# Swapping side chains in a minibinder against a Pseudomonadota kinase

Target kinase: MLIVFSGLPGSGKTTLARQLAAGRSATYLRIDSIEHVLRKARPGDDIGPAGYDVALAIAGGNLSLGIAVVADCVNPVAESRGAWHELASASAVPHLDIEVVCSDRAEHRRRVEQRQPDIAGFTLPDWASVETHAYRPWTSDRLIVDTAVLSVEDALRLIEGRLASLARSAD

Starting minibinder: RLSLSPEFFAQQAEAFGEAEGLSVEEAARRMLAYVERRLEASGDLTPEMRRHFEERRRQIKEFLRRRR

Co-folded model of the target and the binder:
Amino acid sequence: MLIVFSGLPGSGKTTLARQLAAGRSATYLRIDSIEHVLRKARPGDDIGPAGYDVALAIAGGNLSLGIAVVADCVNPVAESRGAWHELASASAVPHLDIEVVCSDRAEHRRRVEQRQPDIAGFTLPDWASVETHAYRPWTSDRLIVDTAVLSVEDALRLIEGRLASLARSAD
Amino acid sequence: RLSLSPEFFAQQAEAFGEAEGLSVEEAARRMLAYVERRLEASGDLTPEMRRHFEERRRQIKEFLRRRR
């Protein structure tokens, strides 16, 4: 099972992804963590898609062992979204895309402005960068989870319900 | 970004109800309860956030009223 979280910073996606991965004993891959390490190793270098490339390779390895993977990403463009889909297809595993949004603009702004870093030395984006982010509209199917109207518990129940439906269809 | 439209809310309530085995009305009431808890925990809200949660509460209550 490949479970891919997408969404803007401050949407609540990392909270959900971490709790889902922990509850399912899945491999948890966070693009921000990988990119932070890469940027520290090559200061001033443009790393391009390397964070996603590393995450895809590790995910493929875990999926080939029968280990579920939770990927925690922004996924702002069709190319990165497509890469996860291609990995799931090549691995012959079920795939769920989850787009996490916060539809209350004031709450989303507050979350962005009041977050504390959970990656040592990582600079969190400010609201201006989130508001102007080049996040393209989705053109493919996904489960939308709106954290403005769902508690963490209820958002996780929504996600688990969809995963249970996918498991029944695979049977 | 995504708006606070009644249509978007309805889609969330439908998805949540399907996942939980709840009617759309029961799902919406549970989502309303979350919004009301946020309003009750007033120490966390700026005036702007309070206005937005109050508008969300009105939208959910109207959604439920129209489905009577």

All structures and binding outcomes here are computed predictions, and none comes from an experiment.

## Design 1: Ala19Leu and Tyr34Phe

The binder's Ala19 rests against the target's Leu158, and its Tyr34 against Val149, Leu150 and Ser151. What if both become more hydrophobic?

Result: The pair is predicted to destabilize the complex greatly, leaving no reliable binding position. Added bulk or the lost hydroxyl could be responsible. The starting sequence remains the working design.

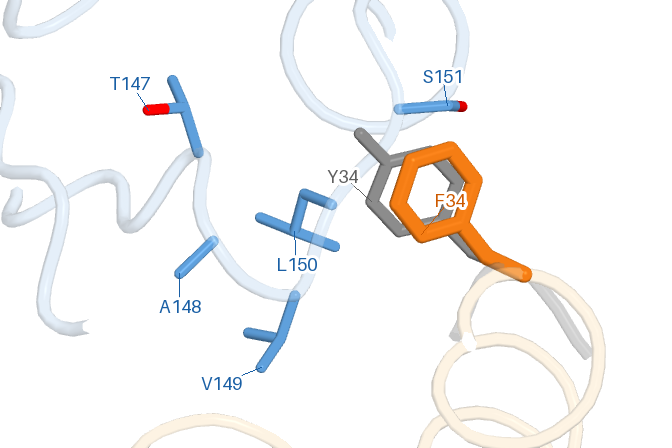
Tyr34Phe overlaid on the earlier pose near target Thr147 to Ser151, with the old side chain gray, the new one orange and target residues blue. Dashes in these pictures mark polar contacts in a single prediction; the description keeps to bonds found in a majority of the models.

## Design 2: Arg1Gln and Arg38Lys

Arg1 hydrogen-bonds to the target's Val130 backbone. Arg38 forms a salt bridge with target Glu107, close to the positive Arg110 and Arg111. What does replacing both arginines do?

Result: The swaps are predicted to stabilize the complex and enter the working design. Gln1 has no steady partner, Lys38 keeps the bridge, and binder Val35 now meets target Val149. Lysine may fit this crowded, charged patch better, though neither swap is tested alone.

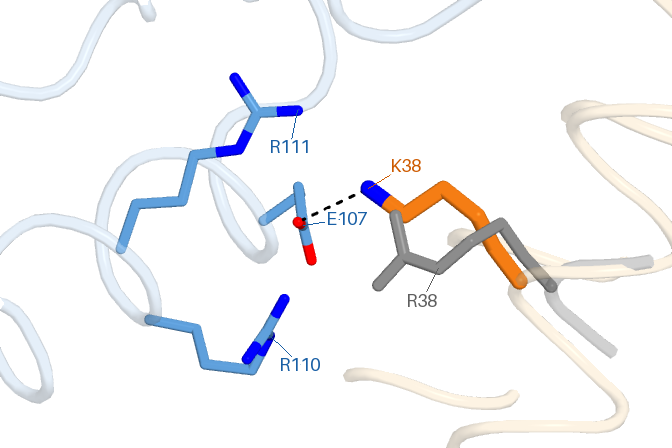
Arg38Lys with target Glu107, Arg110 and Arg111.

## Design 3: Ala15Tyr and Arg30Phe

Ala15 grazes the target's Leu158, while Arg30 bridges to Asp154 near Arg157. Do aromatic rings suit these sites?

Result: A large predicted destabilization leaves the binder's placement uncertain. Phenylalanine cannot form the salt bridge, and tyrosine may crowd position 15.

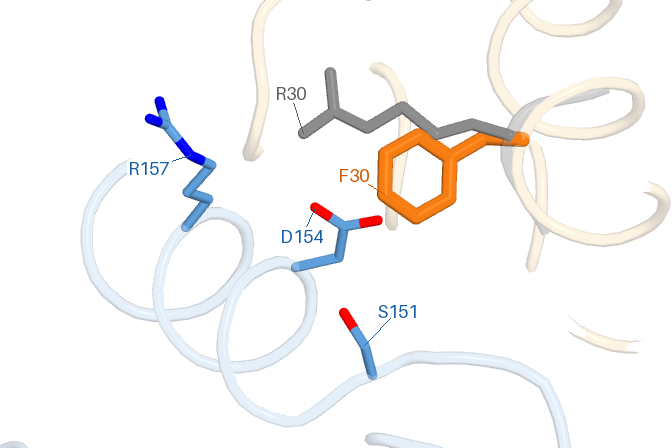
Arg30Phe overlaid on the earlier pose, with target Ser151, Asp154 and Arg157.

## Design 4: Phe8Arg and Met31Ile

Phe8, in the first helix, lies against the target's Val101, Ser103, Ile144 and Asp146. Met31, in the second, touches Val149. How do a charge and a branched side chain fare?

Result: Together they are predicted to destabilize the complex severely, and no dependable pose emerges. The partly hydrophobic patch may reject arginine, or isoleucine may lack methionine's reach.

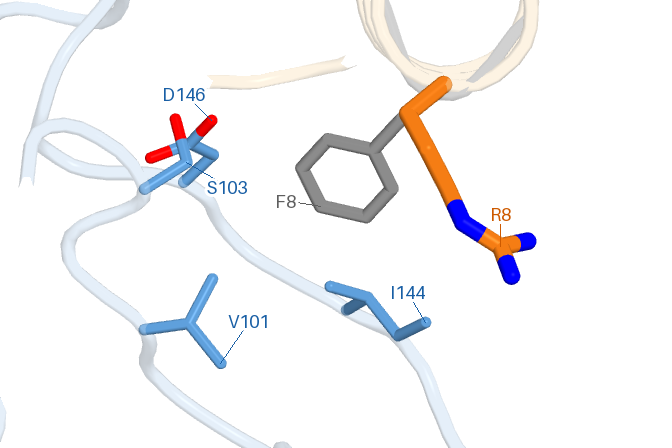
Phe8Arg overlaid on the earlier pose, with target Val101, Ser103, Ile144 and Asp146.

## Design 5: Phe16Ile and Arg30Lys

Phe16 covers the target's Leu150 and Asp154, the latter also being Arg30's partner. What happens when each keeps its character but shrinks?

Result: The complex is predicted to be strongly destabilized, with no clear docking position. Isoleucine offers less surface and lysine fewer hydrogen bonds, and either could matter.

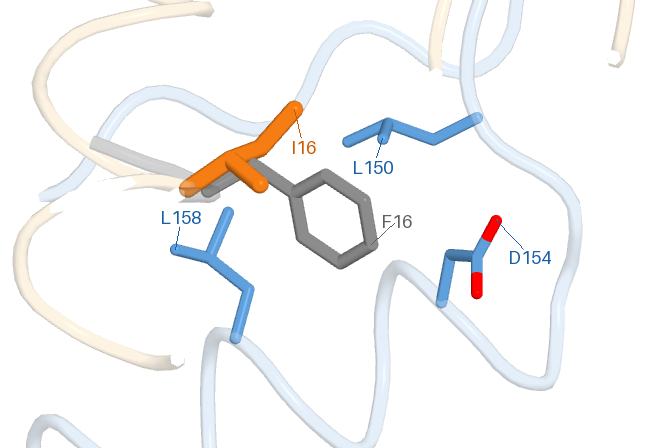
Phe16Ile with target Leu150, Asp154 and Leu158.

## Design 6: Ala15Lys

Ala15 makes only glancing contact with the target's Leu158. What does a long, charged side chain do here?

Result: This single swap is predicted to destabilize the complex sharply, and the pose becomes unreliable. The light contact may reflect a tight space that suits only a small residue.

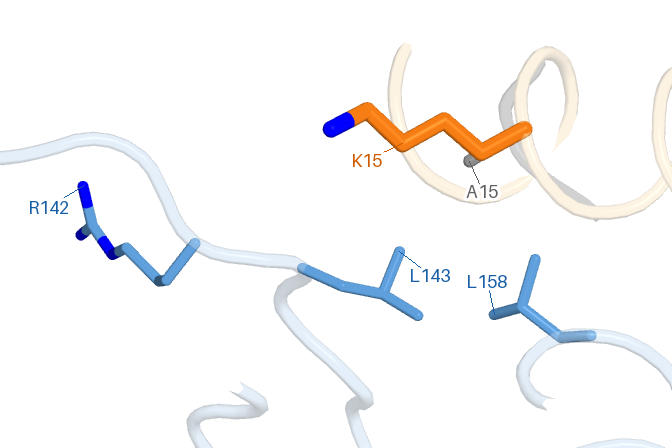
Ala15Lys with target Arg142, Leu143 and Leu158.

## Design 7: Met31Arg and Tyr34Asn

Both binder residues touch the target's Val149, and Tyr34 also reaches Leu150 and Ser151. Can more polar side chains serve?

Result: The prediction is a heavily destabilized complex without a settled arrangement. The pair probably strips nonpolar cover from Val149 and Leu150.

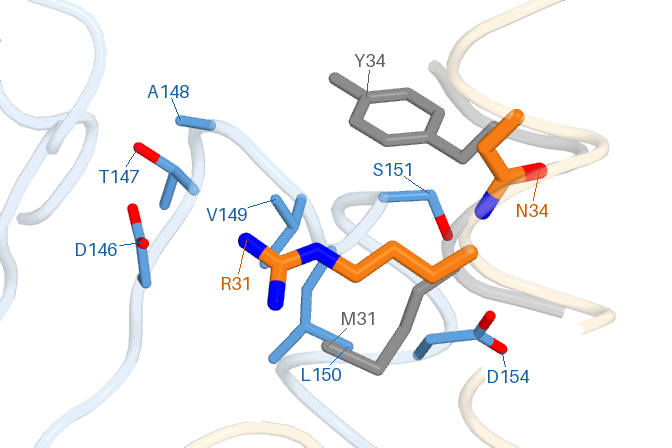
Tyr34Asn and Met31Arg overlaid on the earlier pose, with target Asp146 to Ser151 and Asp154.

## Design 8: Phe9Lys

Phe9 also leans on the target's Val149. Can lysine's long chain stand in for the ring?

Result: Lysine alone is predicted to destabilize the complex greatly, with no trustworthy pose. Burying a charge beside valine is probably costly, and the ring may also support the binder's fold.

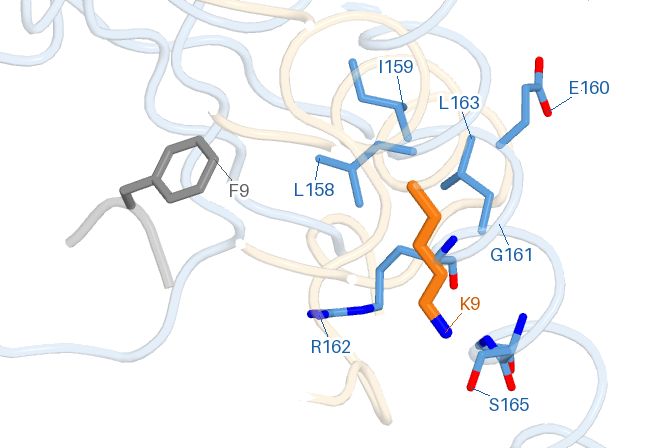
Phe9Lys overlaid on the earlier pose, with target Leu158 to Leu163, Ser165 and Leu166.

## Design 9: Phe8Leu, Ala19Leu and Phe53His

Phe8 spans the target's Val101, Ser103, Ile144 and Asp146. Ala19 meets Leu158, and Phe53, in the third helix, meets Glu107. What do two leucines and a histidine bring?

Result: The trio is predicted to destabilize the complex and is set aside. Leu8 retains only Ile144. Leu19 adds target Arg157, which binder Glu20 stops packing against, and His53 adds a hydrogen bond to target Asp104. The shrunken footprint at position 8 may outweigh these gains.

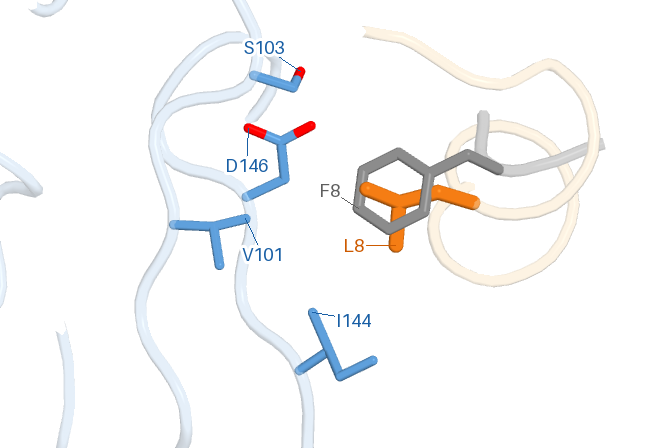
Phe8Leu with target Val101, Ser103, Ile144 and Asp146.

## Design 10: Ala15Leu and His52Lys

Ala15 brushes the target's Leu158, and His52 sits against Ala106. How are leucine and lysine received?

Result: They are predicted to destabilize the complex severely, leaving its geometry in doubt. This fits a shortage of room at position 15, although Lys52 may contribute.

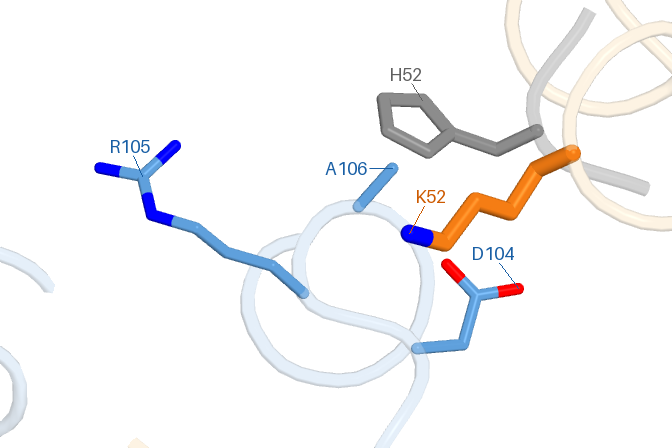
His52Lys with target Asp104, Arg105 and Ala106.

## Design 11: Phe8Tyr and Arg30Ile

Phe8 occupies the target's patch around Val101 and Ile144, and Arg30 pairs with Asp154. What follows from adding a hydroxyl and removing a charge?

Result: Predicted stability falls steeply, and no convincing pose remains. Isoleucine cannot pair with aspartate, and the hydroxyl may be hard to bury.

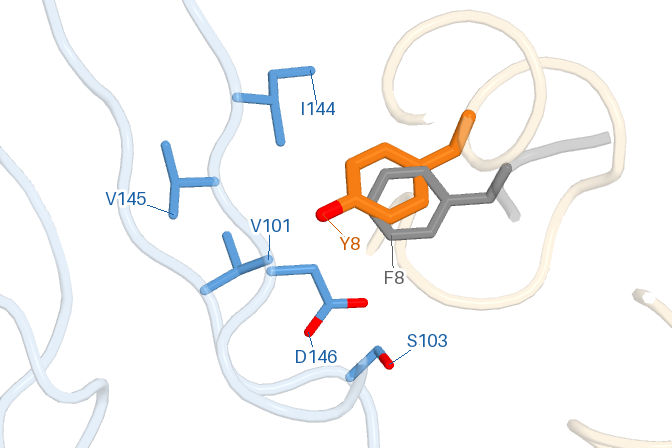
Phe8Tyr with target Val101, Ser103 and Ile144 to Asp146.

## Design 12: Phe8Tyr and Gln12Met

Next to Phe8's patch, Gln12 hydrogen-bonds to the target backbone at Ile144 and Asp146 and lies against Val145. Does methionine there suit a tyrosine at position 8?

Result: This combination is predicted to destabilize the complex greatly, with the binder's position unresolved. Methionine cannot reproduce the amide's bonds, but Tyr8 may share the blame.

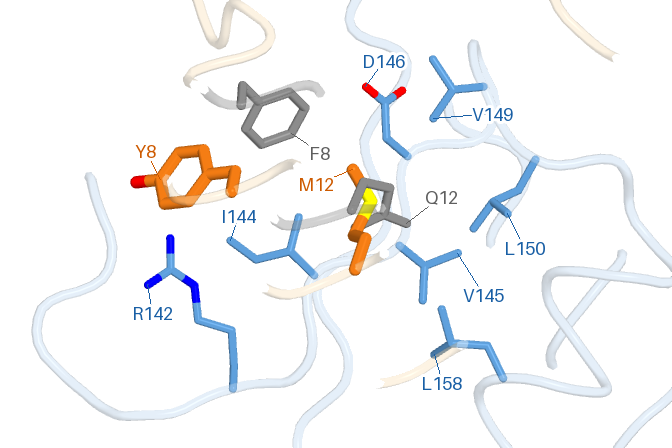
Gln12Met and Phe8Tyr with target Arg142, Ile144 to Asp146, Val149, Leu150 and Leu158.

## Design 13: Glu20Ala

Glu20 lies along the target's Arg157 and forms a salt bridge with it. What if it is trimmed to a methyl group?

Result: Alanine is predicted to stabilize the complex and joins the working design. Its backbone hydrogen-bonds to Arg157, and binder Met49 gains contact with target Glu107. Exposed salt bridges often contribute little, so the backbone bond and alanine's preference for helices may more than compensate.

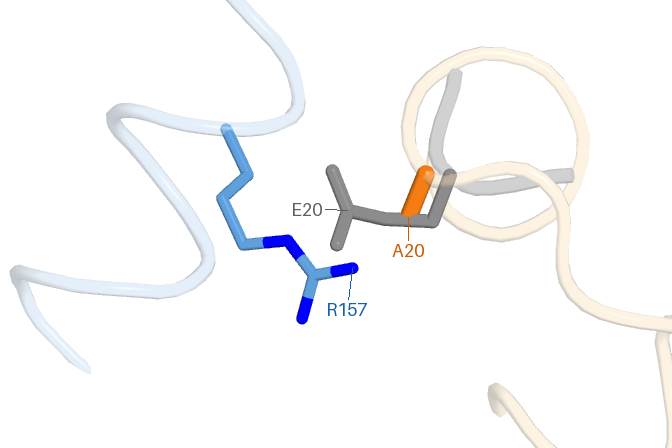
Glu20Ala with target Arg157.

## Design 14: Val35Ile

Val35 only skims the target's Ala148 and Val149. Does one more carbon matter?

Result: Predicted stability is essentially unchanged, so valine stays. Ile35 touches the same residues just as lightly, apparently adding little useful surface. Binder Lys38 loses its packing against target Glu107 and its bond to the Ala148 backbone.

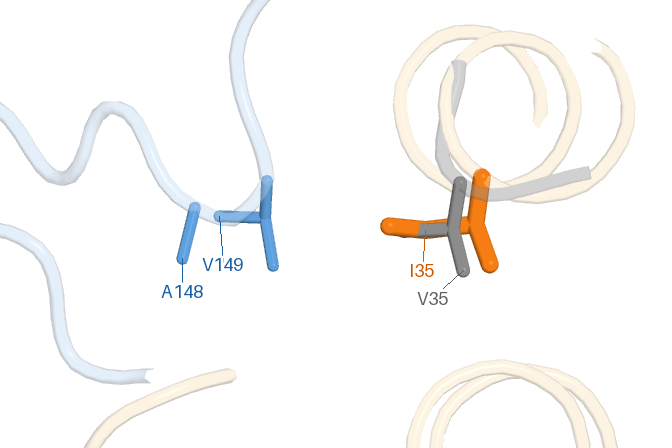
Val35Ile with target Ala148 and Val149.

## Design 15: Leu2Tyr, Tyr34His and Glu55Asp

Leu2 touches the target's Val101, Tyr34 covers Val149 to Ser151, and Glu55 has no lasting target contact. How do the three swaps fare together?

Result: They are predicted to stabilize the complex, and all carry forward. Tyr2 keeps Val101 and hydrogen-bonds to target Glu99 and Arg142, a plausible source of the gain. His34 preserves tyrosine's contacts, while Asp55 stays off the interface. Binder Arg56 trades a salt bridge with target Asp104 for a hydrogen bond to Ser103.

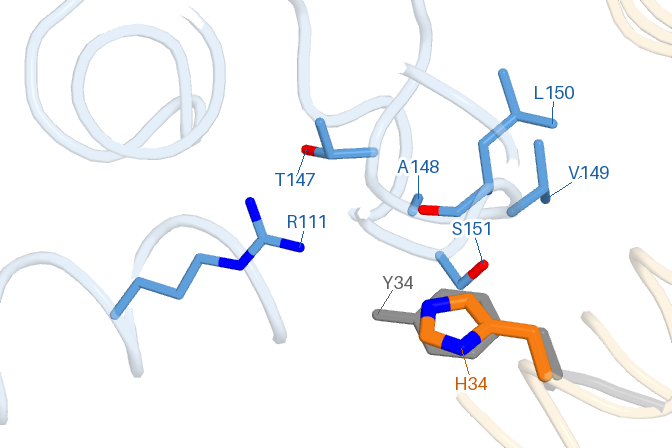
Tyr34His with target Arg111 and Thr147 to Ser151.

## Design 16: Gln12Glu

Gln12 bonds to the target backbone at Ile144 and Asp146. Can an acid of nearly identical shape replace it?

Result: On its own, glutamate is predicted to destabilize the complex drastically, leaving no credible pose. It lacks the amide's hydrogen-bond donor and brings negative charge near Asp146, both likely penalties.

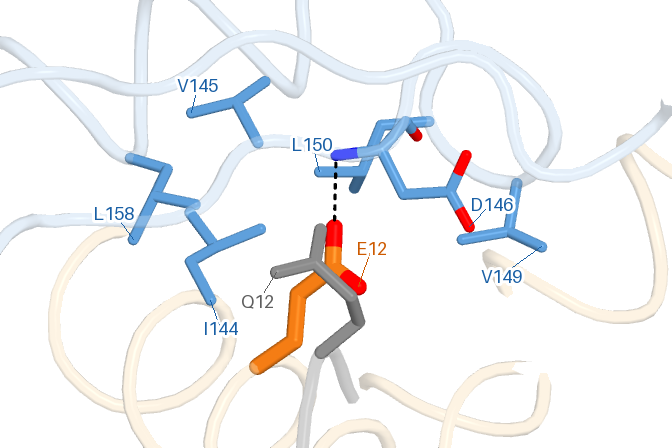
Gln12Glu with target Ile144 to Asp146, Val149, Leu150 and Leu158.

## Design 17: Leu4Phe and Ser5Thr

In the binder's opening loop, Leu4 lightly touches the target's Ser103, and Ser5 has no steady partner. What do larger side chains do?

Result: The pair is predicted to stabilize the complex and is kept. Phe4 lies against Ser103 and Val149 and forms a backbone-to-backbone bond with Ser103, while Thr5 has no lasting contact. Binder Lys38 bonds to the target's Thr147 backbone, and Arg56 exchanges its Ser103 bond for bridges to Asp104 and Glu107. The ring may anchor the loop, though its effect is not isolated.

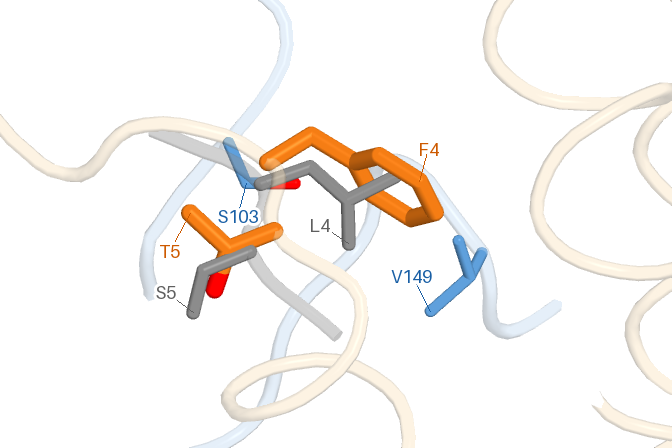
Leu4Phe and Ser5Thr with target Ser103 and Val149.

## What this target wants

Design 17 is the best overall, predicted to form a far more stable complex than the starting binder. It carries Arg1Gln, Leu2Tyr, Leu4Phe, Ser5Thr, Glu20Ala, Tyr34His, Arg38Lys and Glu55Asp.

Final sequence: QYSFTPEFFAQQAEAFGEAAGLSVEEAARRMLAHVERKLEASGDLTPEMRRHFEDRRRQIKEFLRRRR

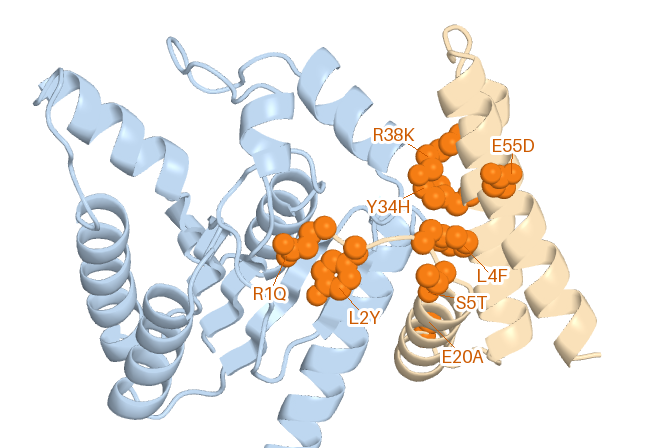
The final complex, with the target pale blue, the binder pale orange and side chains that differ from the start as orange spheres.

The predictions favor enclosing the target's Val149 and Leu150 with the binder's Phe4, Phe9, Phe16, Met31 and Val35, plus a polar ring such as histidine at 34. They also favor Phe8 over the target's Val101 and Ile144, and Tyr2 reaching Glu99 and Arg142.

Among polar contacts, the predictions favor Gln12's neutral amide against the target backbone, and positive binder residues facing target acids: Arg30 with Asp154, Lys38 with Glu107, and Arg56 with Asp104 and Glu107. Alanine suits positions 15 and 20.

The clearest things to avoid, each tested alone, are lysine at 9 or 15 and glutamate at 12. Other bulky residues at 15 and replacements for Phe8, Phe16, Arg30 or Met31 are also disfavored, though only ever in combination with other swaps.